Designing a nanobody against an MmcQ/YjbR family DNA-binding protein

The target is an MmcQ/YjbR family DNA-binding protein: MSYEQVISKIVREEGVEHSTMMSTPCIRYKGQFMSMMFDRENALIIKVSADRVNELIAQGRGLEFNFTKKRFKEWVLIPLDYEADYESYIYEALEYAKTKA

The starting nanobody, numbered sequentially along its chain, is: EVQLVESGGGLVQPGGSLRLSCAASGFNFGSSFLSWVRQAPGKGLEWVATIIMFMDYIDYVDSVQGRFTISRDNAKKSLYLQMNSLRAEDTAVYYCARRSVGSDPNNVNAWKRGQGTLVTVSS

Predicted structure:
Amino acid sequence: MSYEQVISKIVREEGVEHSTMMSTPCIRYKGQFMSMMFDRENALIIKVSADRVNELIAQGRGLEFNFTKKRFKEWVLIPLDYEADYESYIYEALEYAKTKA
Amino acid sequence: EVQLVESGGGLVQPGGSLRLSCAASGFNFGSSFLSWVRQAPGKGLEWVATIIMFMDYIDYVDSVQGRFTISRDNAKKSLYLQMNSLRAEDTAVYYCARRSVGSDPNNVNAWKRGQGTLVTVSS
């Protein structure tokens, strides 16, 4: 599913809402950042555990978010090539967000 | 197509100020990031500053910290660099630049950039 298709579905889950990050659309679970599209739909950002980030990178499914001096250990970029799996990844982000709420 | 167009360069005395602009198009400005890089005469490209538009993240090279301010206007899809307390060593061609997702963050020469705008700091 595309990001937009997944978002239209997942905002029906309890506690999930359309939100913004500096006026850019994202989704949150009870205020916790979950996911957004990055760099004009070139990749999806999801927030998951640091161990899951490392696993996704090692599998070749994820790319490091390396645009800052300080590392965002819980952010991973999922390339558009894996758009078919975006639903699964965004639901992973939801489950992770629930552990932080 | 991605386009970056720099302007605002010129000749200024040491201690003076200039404001550079970068008009950006061909990508979603608000969900992205942009940098300023510069090239002094006879030297390689040097990273100057980065802003990530969708978060409160701004960073500078140490040599300009406290003198330069990066900012943006999302409605105008424009990036700015306010340069104060200019020194002769700030003389360079300044570029607005962006790195591709998944590329090497340390390879500044490979970043996409505009034509540049010349800043000359001289008496």

All structures and binding effects here come from predicting and scoring complexes, not from measurement.

Problem: With the starting nanobody as the reference, meaning the best design so far, what follows from changing its CDR2 aspartate 59 to serine?

Solution: The edit is predicted to diminish binding, so it is dropped. Asp59 forms a salt bridge with target Lys69, which a short, neutral serine cannot supply. Losing that charge pair is a likely cause, though the new complex cannot be modelled reliably.

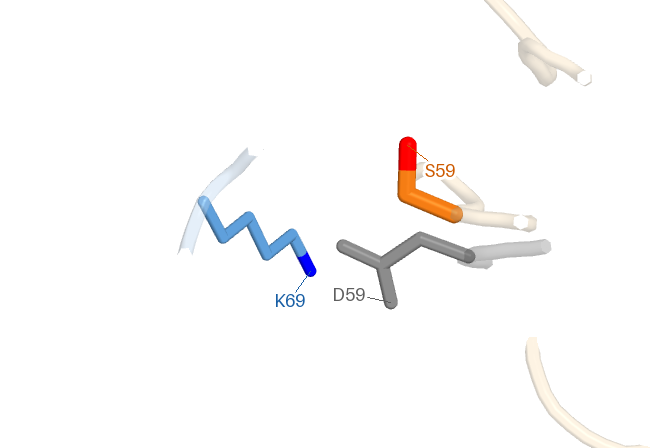
Aspartate 59 to serine beside target Lys69, with the old side chain gray, the new one orange and the target blue. Here and below, any dashes link polar atoms that lie close in one sampled model; the description keeps to bonds found in a majority of the models.

Problem: How does a design fare that changes phenylalanine 54 to tyrosine in CDR2 and glycine 102 to serine in CDR3?

Solution: It is strongly disfavored by the calculation and has no dependable pose. Binder Phe54 sits among target Met21, Thr24, Met36, Phe38, Ile45, Phe65 and Trp75, while Gly102 only grazes target Leu63. Burying a hydroxyl in that greasy pocket may be costly, but the two edits cannot be separated.

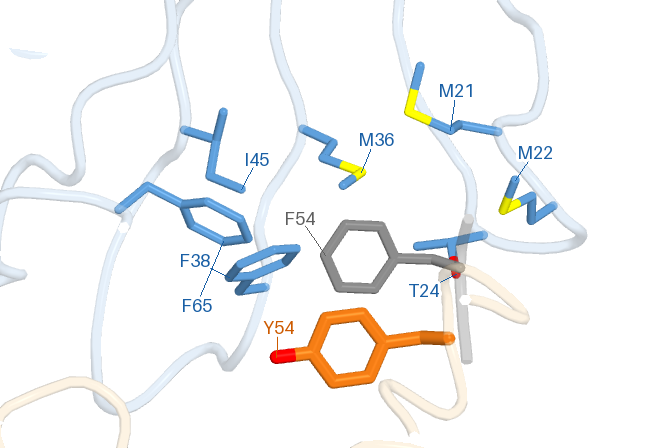
Phenylalanine 54 to tyrosine among target Met21, Met36, Phe38 and Phe65.

Problem: What comes of changing tyrosine 57 to serine and isoleucine 58 to threonine, both in CDR2?

Solution: This is a predicted gain, and the design becomes the reference. Tyr57 lay against target Thr68 and hydrogen-bonded to the Lys69 backbone. Ser57 instead hydrogen-bonds to Thr68, which position 58, formerly without a steady contact, now brushes. Binder Ile52 and Asp59 also meet Thr68, and Asp59 takes up a hydrogen bond to the Lys69 backbone. The smaller pair may let CDR2 settle against this target loop.

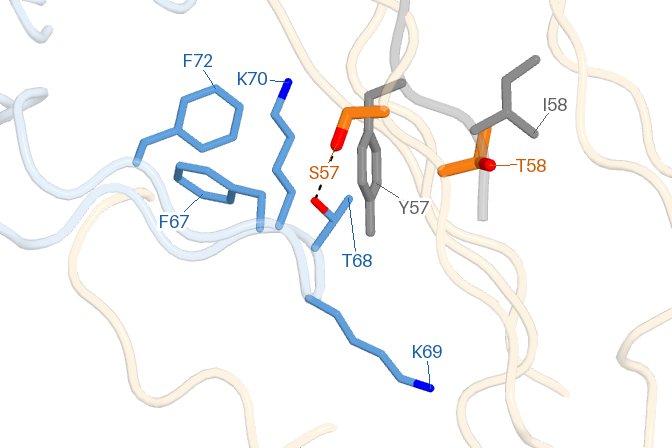
Tyrosine 57 to serine and isoleucine 58 to threonine near target Thr68 and Lys69.

Problem: Does changing isoleucine 52 to leucine in CDR2 matter?

Solution: The design is level with the reference by the score, so Ile52 stays. Leucine keeps target Phe65 and Phe67 and trades Thr68 for Phe72, while binder Phe54 loses target Ile45. Either aliphatic shape seems to suit this aromatic surface.

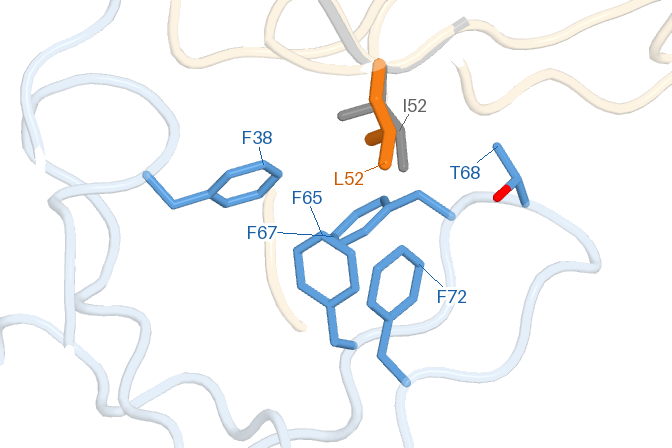
Isoleucine 52 to leucine with target Phe65, Phe67, Thr68 and Phe72.

Problem: In CDR3, what is the effect of arginine 98 to lysine together with arginine 99 to lysine?

Solution: A large predicted loss results. Lys98 preserves the salt bridge to target Asp39. Arg99, however, hydrogen-bonded to the side chain and backbone of target Asn66 and rested on Phe67, whereas Lys99 merely skims Asp39 and Phe67. The contacts suggest that arginine's flat guanidinium group matters at 99, though neither edit is tested alone.

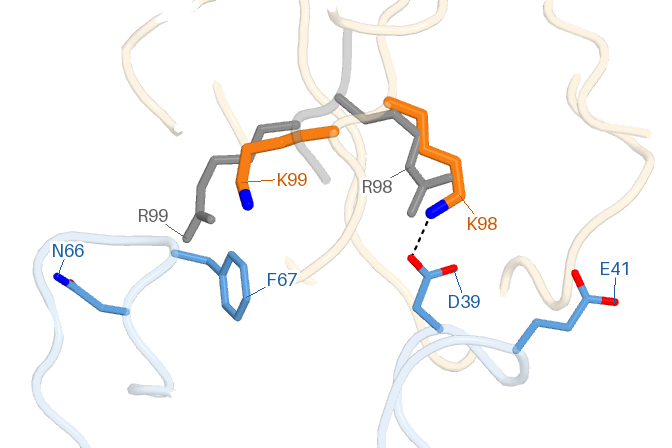
Arginines 98 and 99 to lysine near target Asp39, Asn66 and Phe67.

Problem: What if CDR2 takes methionine 55 to proline and serine 57 to glutamate?

Solution: The design is far inferior by the score and cannot be placed with confidence. Met55 lies against target Phe72 and Trp75, and Ser57 hydrogen-bonds to target Thr68. Both interactions are at risk, and proline may also distort the loop.

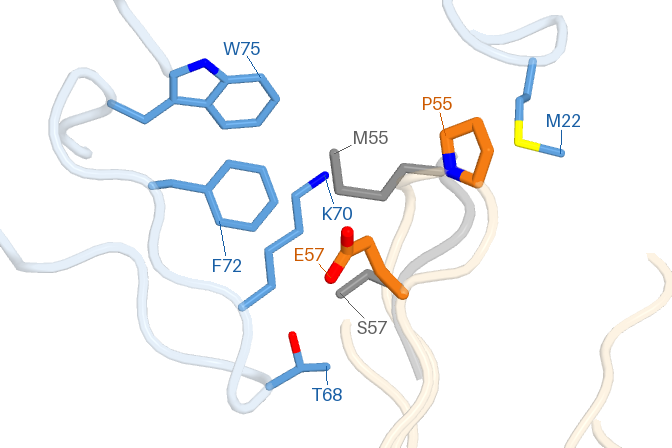
Methionine 55 to proline and serine 57 to glutamate, laid onto the reference pose near target Thr68, Phe72 and Trp75.

Problem: How does phenylalanine 54 to tryptophan, in CDR2, compare with the reference?

Solution: It is disfavored by the calculation. Both rings touch target Met21, Met36, Phe38, Ile45, Phe65 and Trp75, so the contacts do not explain the difference. The larger indole may fit less comfortably.

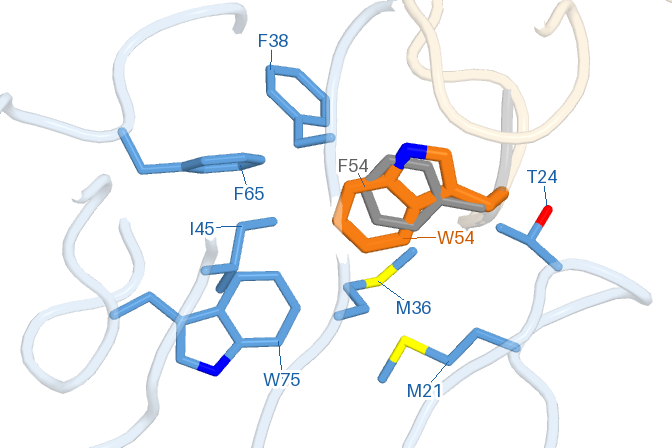
Phenylalanine 54 to tryptophan among target Met36, Phe38, Ile45 and Trp75.

Problem: What happens with isoleucine 52 to glycine in CDR2 and glycine 102 to leucine in CDR3?

Solution: The pair is predicted to diminish binding sharply, and no reliable complex emerges. Glycine removes the side chain that covers target Phe65, Phe67 and Thr68, while leucine adds bulk near target Leu63. Either edit could be responsible.

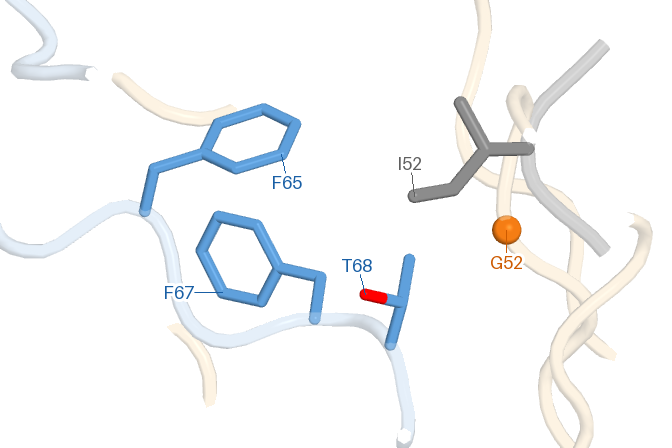
Isoleucine 52 to glycine beside target Phe65, Phe67 and Thr68.

Problem: Where does a design stand after methionine 55 to phenylalanine in CDR2 and arginine 99 to leucine in CDR3?

Solution: By the score it is far inferior, with an uncertain pose. A rigid ring replaces the flexible chain lying on target Phe72 and Trp75, and leucine cannot make arginine's hydrogen bonds to target Asn66. This design does not show how much each contributes.

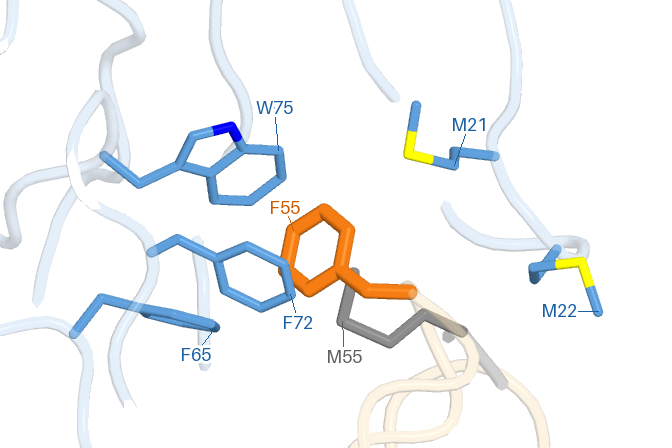
Methionine 55 to phenylalanine near target Met21, Phe72 and Trp75.

Problem: What do threonine 50 to leucine and aspartate 59 to glutamate do in CDR2?

Solution: They bring a large predicted loss. Glu59 still contacts target Thr68 and Lys69 and keeps the backbone hydrogen bond, but the salt bridge is gone. Position 50 touches the target only lightly before and after. Elsewhere, binder Ser32, Ile52 and Phe54 lose target Asp39, Phe67 and Phe65, respectively, suggesting that the larger side chains shift the fit.

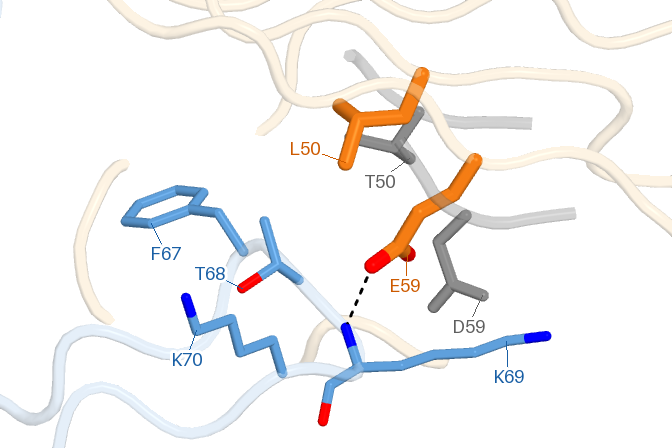
Threonine 50 to leucine and aspartate 59 to glutamate near target Phe67, Thr68 and Lys69.

Problem: What is the result of phenylalanine 54 to leucine in CDR2?

Solution: The calculation strongly disfavors it and finds no trustworthy pose. Leucine is hydrophobic too, but it probably cannot fill the space between target Met36, Phe38, Trp75 and their neighbors as a flat ring does.

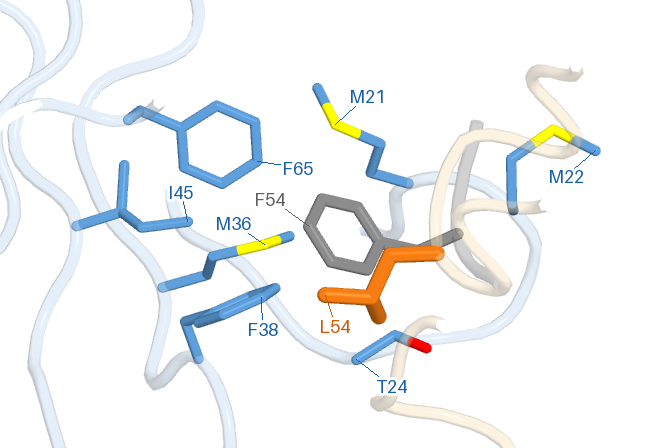
Phenylalanine 54 to leucine among target Met21, Met36, Phe38 and Ile45.

Problem: How does CDR2 respond to methionine 55 to glutamate?

Solution: Predicted binding is greatly diminished, and the new contacts are uncertain. The edit puts a carboxylate where methionine meets target Phe72 and Trp75. Those rings probably offer little to repay stripping water from a charge.

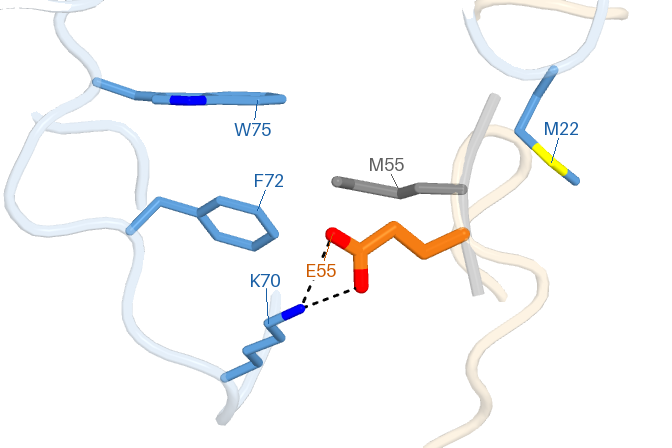
Methionine 55 to glutamate near target Lys70, Phe72 and Trp75.

Problem: What about methionine 55 to glycine with serine 57 to lysine in the same loop?

Solution: This design is heavily disfavored by the calculation and lacks a credible pose. Glycine has no side chain to lay on target Phe72 and Trp75, and lysine may be too long to reproduce serine's hydrogen bond to target Thr68. The cost may come from either or both.

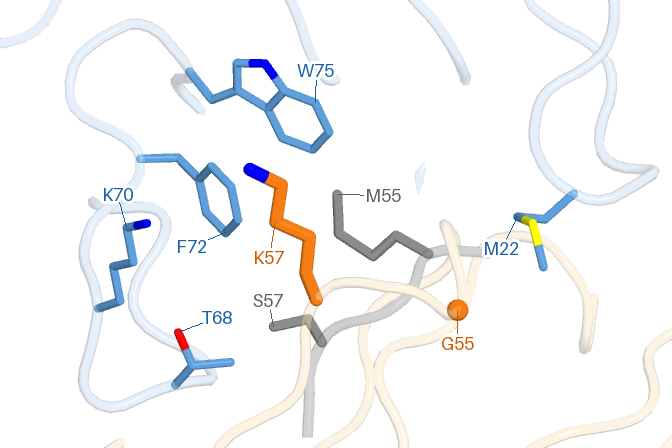
Methionine 55 to glycine and serine 57 to lysine near target Thr68, Phe72 and Trp75.

Problem: What does arginine 99 to leucine, in CDR3, do alone?

Solution: It gives a large predicted loss, with no dependable model of the complex. Leucine lacks the reach and hydrogen-bond donors with which Arg99 engages target Asn66 while lying on Phe67. This edit could account for the earlier paired result, leaving the effect of phenylalanine at 55 unknown.

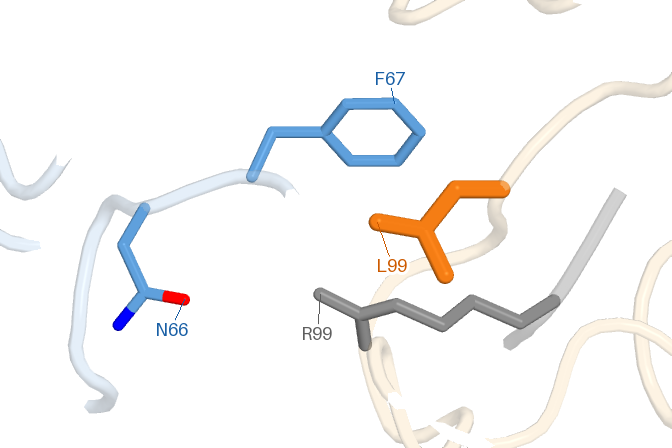
Arginine 99 to leucine beside target Asn66 and Phe67.

Problem: What follows from arginine 98 to glycine in CDR3?

Solution: The edit is predicted to boost binding, and this design becomes the reference. The salt bridge to target Asp39 disappears, and binder Asn28, Ser32 and Phe54 lose target Arg40, Asp39 and Phe65, respectively. In exchange, binder Val101 gains a backbone hydrogen bond to Asp39 and nestles against target Phe67 and Leu77. Gly98 makes no steady contact itself, so it probably acts by letting CDR3 rearrange.

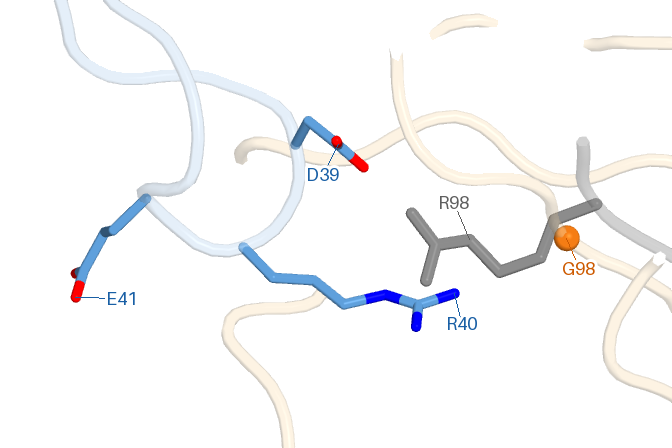
Arginine 98 to glycine near target Asp39, Arg40 and Glu41.

Problem: How does methionine 55 to isoleucine, in CDR2, fare?

Solution: Predicted binding is essentially unchanged, and the reference keeps Met55. Isoleucine retains target Phe72 and Trp75 and adds Met21. Set beside the glutamate result, this suggests that a nonpolar side chain of moderate size is what counts.

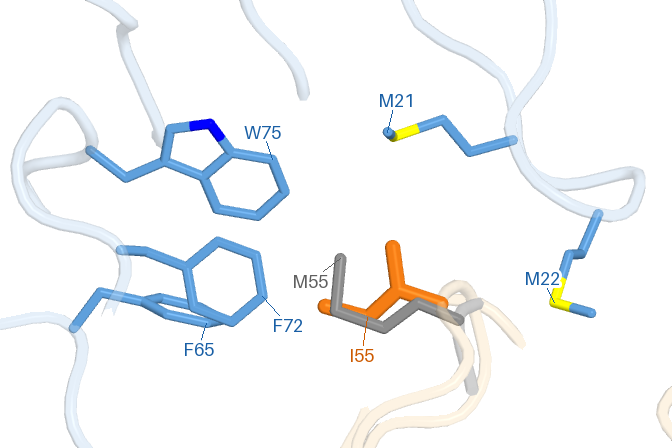
Methionine 55 to isoleucine with target Met21, Phe72 and Trp75.

Problem: What comes of valine 101 to tryptophan in CDR3?

Solution: The design is far inferior by the score. Tryptophan keeps target Leu77 and reaches Asn42, Ala43, Leu63 and Pro79, but gives up Phe38, Phe67 and the backbone hydrogen bond to Asp39. Binder Phe54 regains target Phe65, and Arg99 adds a backbone hydrogen bond to target Arg40. These additions apparently cannot replace valine's close fit.

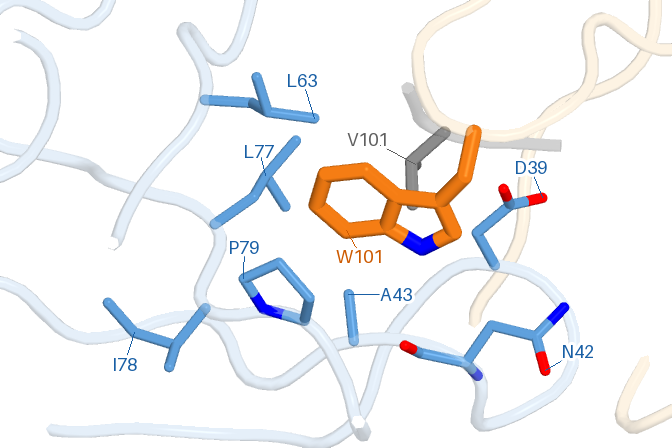
Valine 101 to tryptophan with target Asp39, Asn42, Leu63 and Leu77.

Problem: With Gly98 now in the reference, what does phenylalanine 54 to tryptophan do in CDR2?

Solution: The predicted loss is large. Tryptophan keeps target Met21, Thr24, Met36, Phe38 and Trp75 and adds Ile45 and Phe65. The contacts alone do not explain the result, although crowding would fit both tryptophan designs.

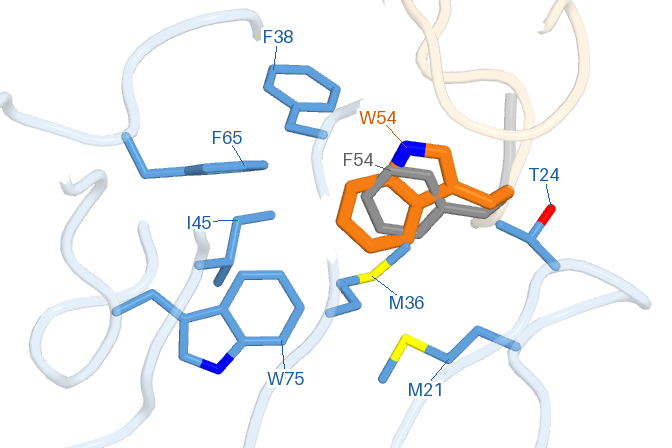
Phenylalanine 54 to tryptophan among target Thr24, Phe38, Ile45, Phe65 and Trp75.

The best design overall carries tyrosine 57 to serine, isoleucine 58 to threonine and arginine 98 to glycine. It is far superior to the start by the score, and its interface is predicted with confidence. Its sequence is: EVQLVESGGGLVQPGGSLRLSCAASGFNFGSSFLSWVRQAPGKGLEWVATIIMFMDSTDYVDSVQGRFTISRDNAKKSLYLQMNSLRAEDTAVYYCAGRSVGSDPNNVNAWKRGQGTLVTVSS

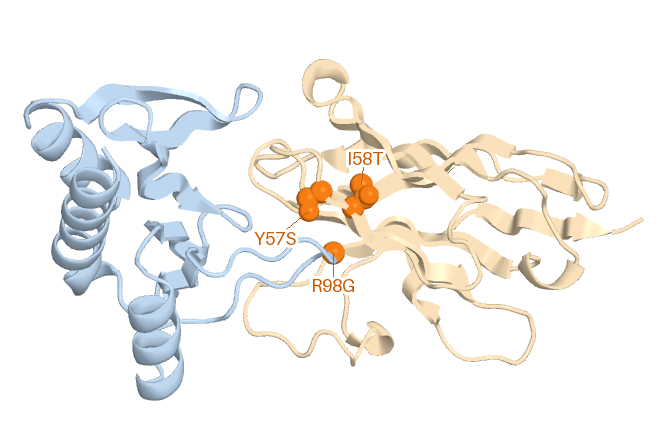
The whole final complex, with the target pale blue, the binder pale orange and the side chains that differ from the start as orange spheres.

Against this target, the predictions favor a closely fitted hydrophobic center in CDR2. Binder position 54 does best with phenylalanine, in the pocket around target Met36, Phe38 and Trp75. Position 55 accepts methionine or isoleucine against target Phe72 and Trp75, and 52 accepts isoleucine or leucine against target Phe65 and Phe67. Along the target's Thr68 and Lys69, they favor the small polar pair Ser57 and Thr58, with Asp59 supplying the salt bridge. In CDR3 they favor glycine at 98, arginine at 99 against target Phe67, and a compact valine at 101 whose backbone reaches target Asp39. The unedited CDR1 adds backbone hydrogen bonds to target Thr24 and Asp39.

The predictions argue against leucine or tryptophan at binder position 54, a negative charge at 55, losing the salt bridge at 59, replacing Arg99, and a bulky ring at 101. At this site they favor side chains that fit the available space over larger ones that simply touch more of the target.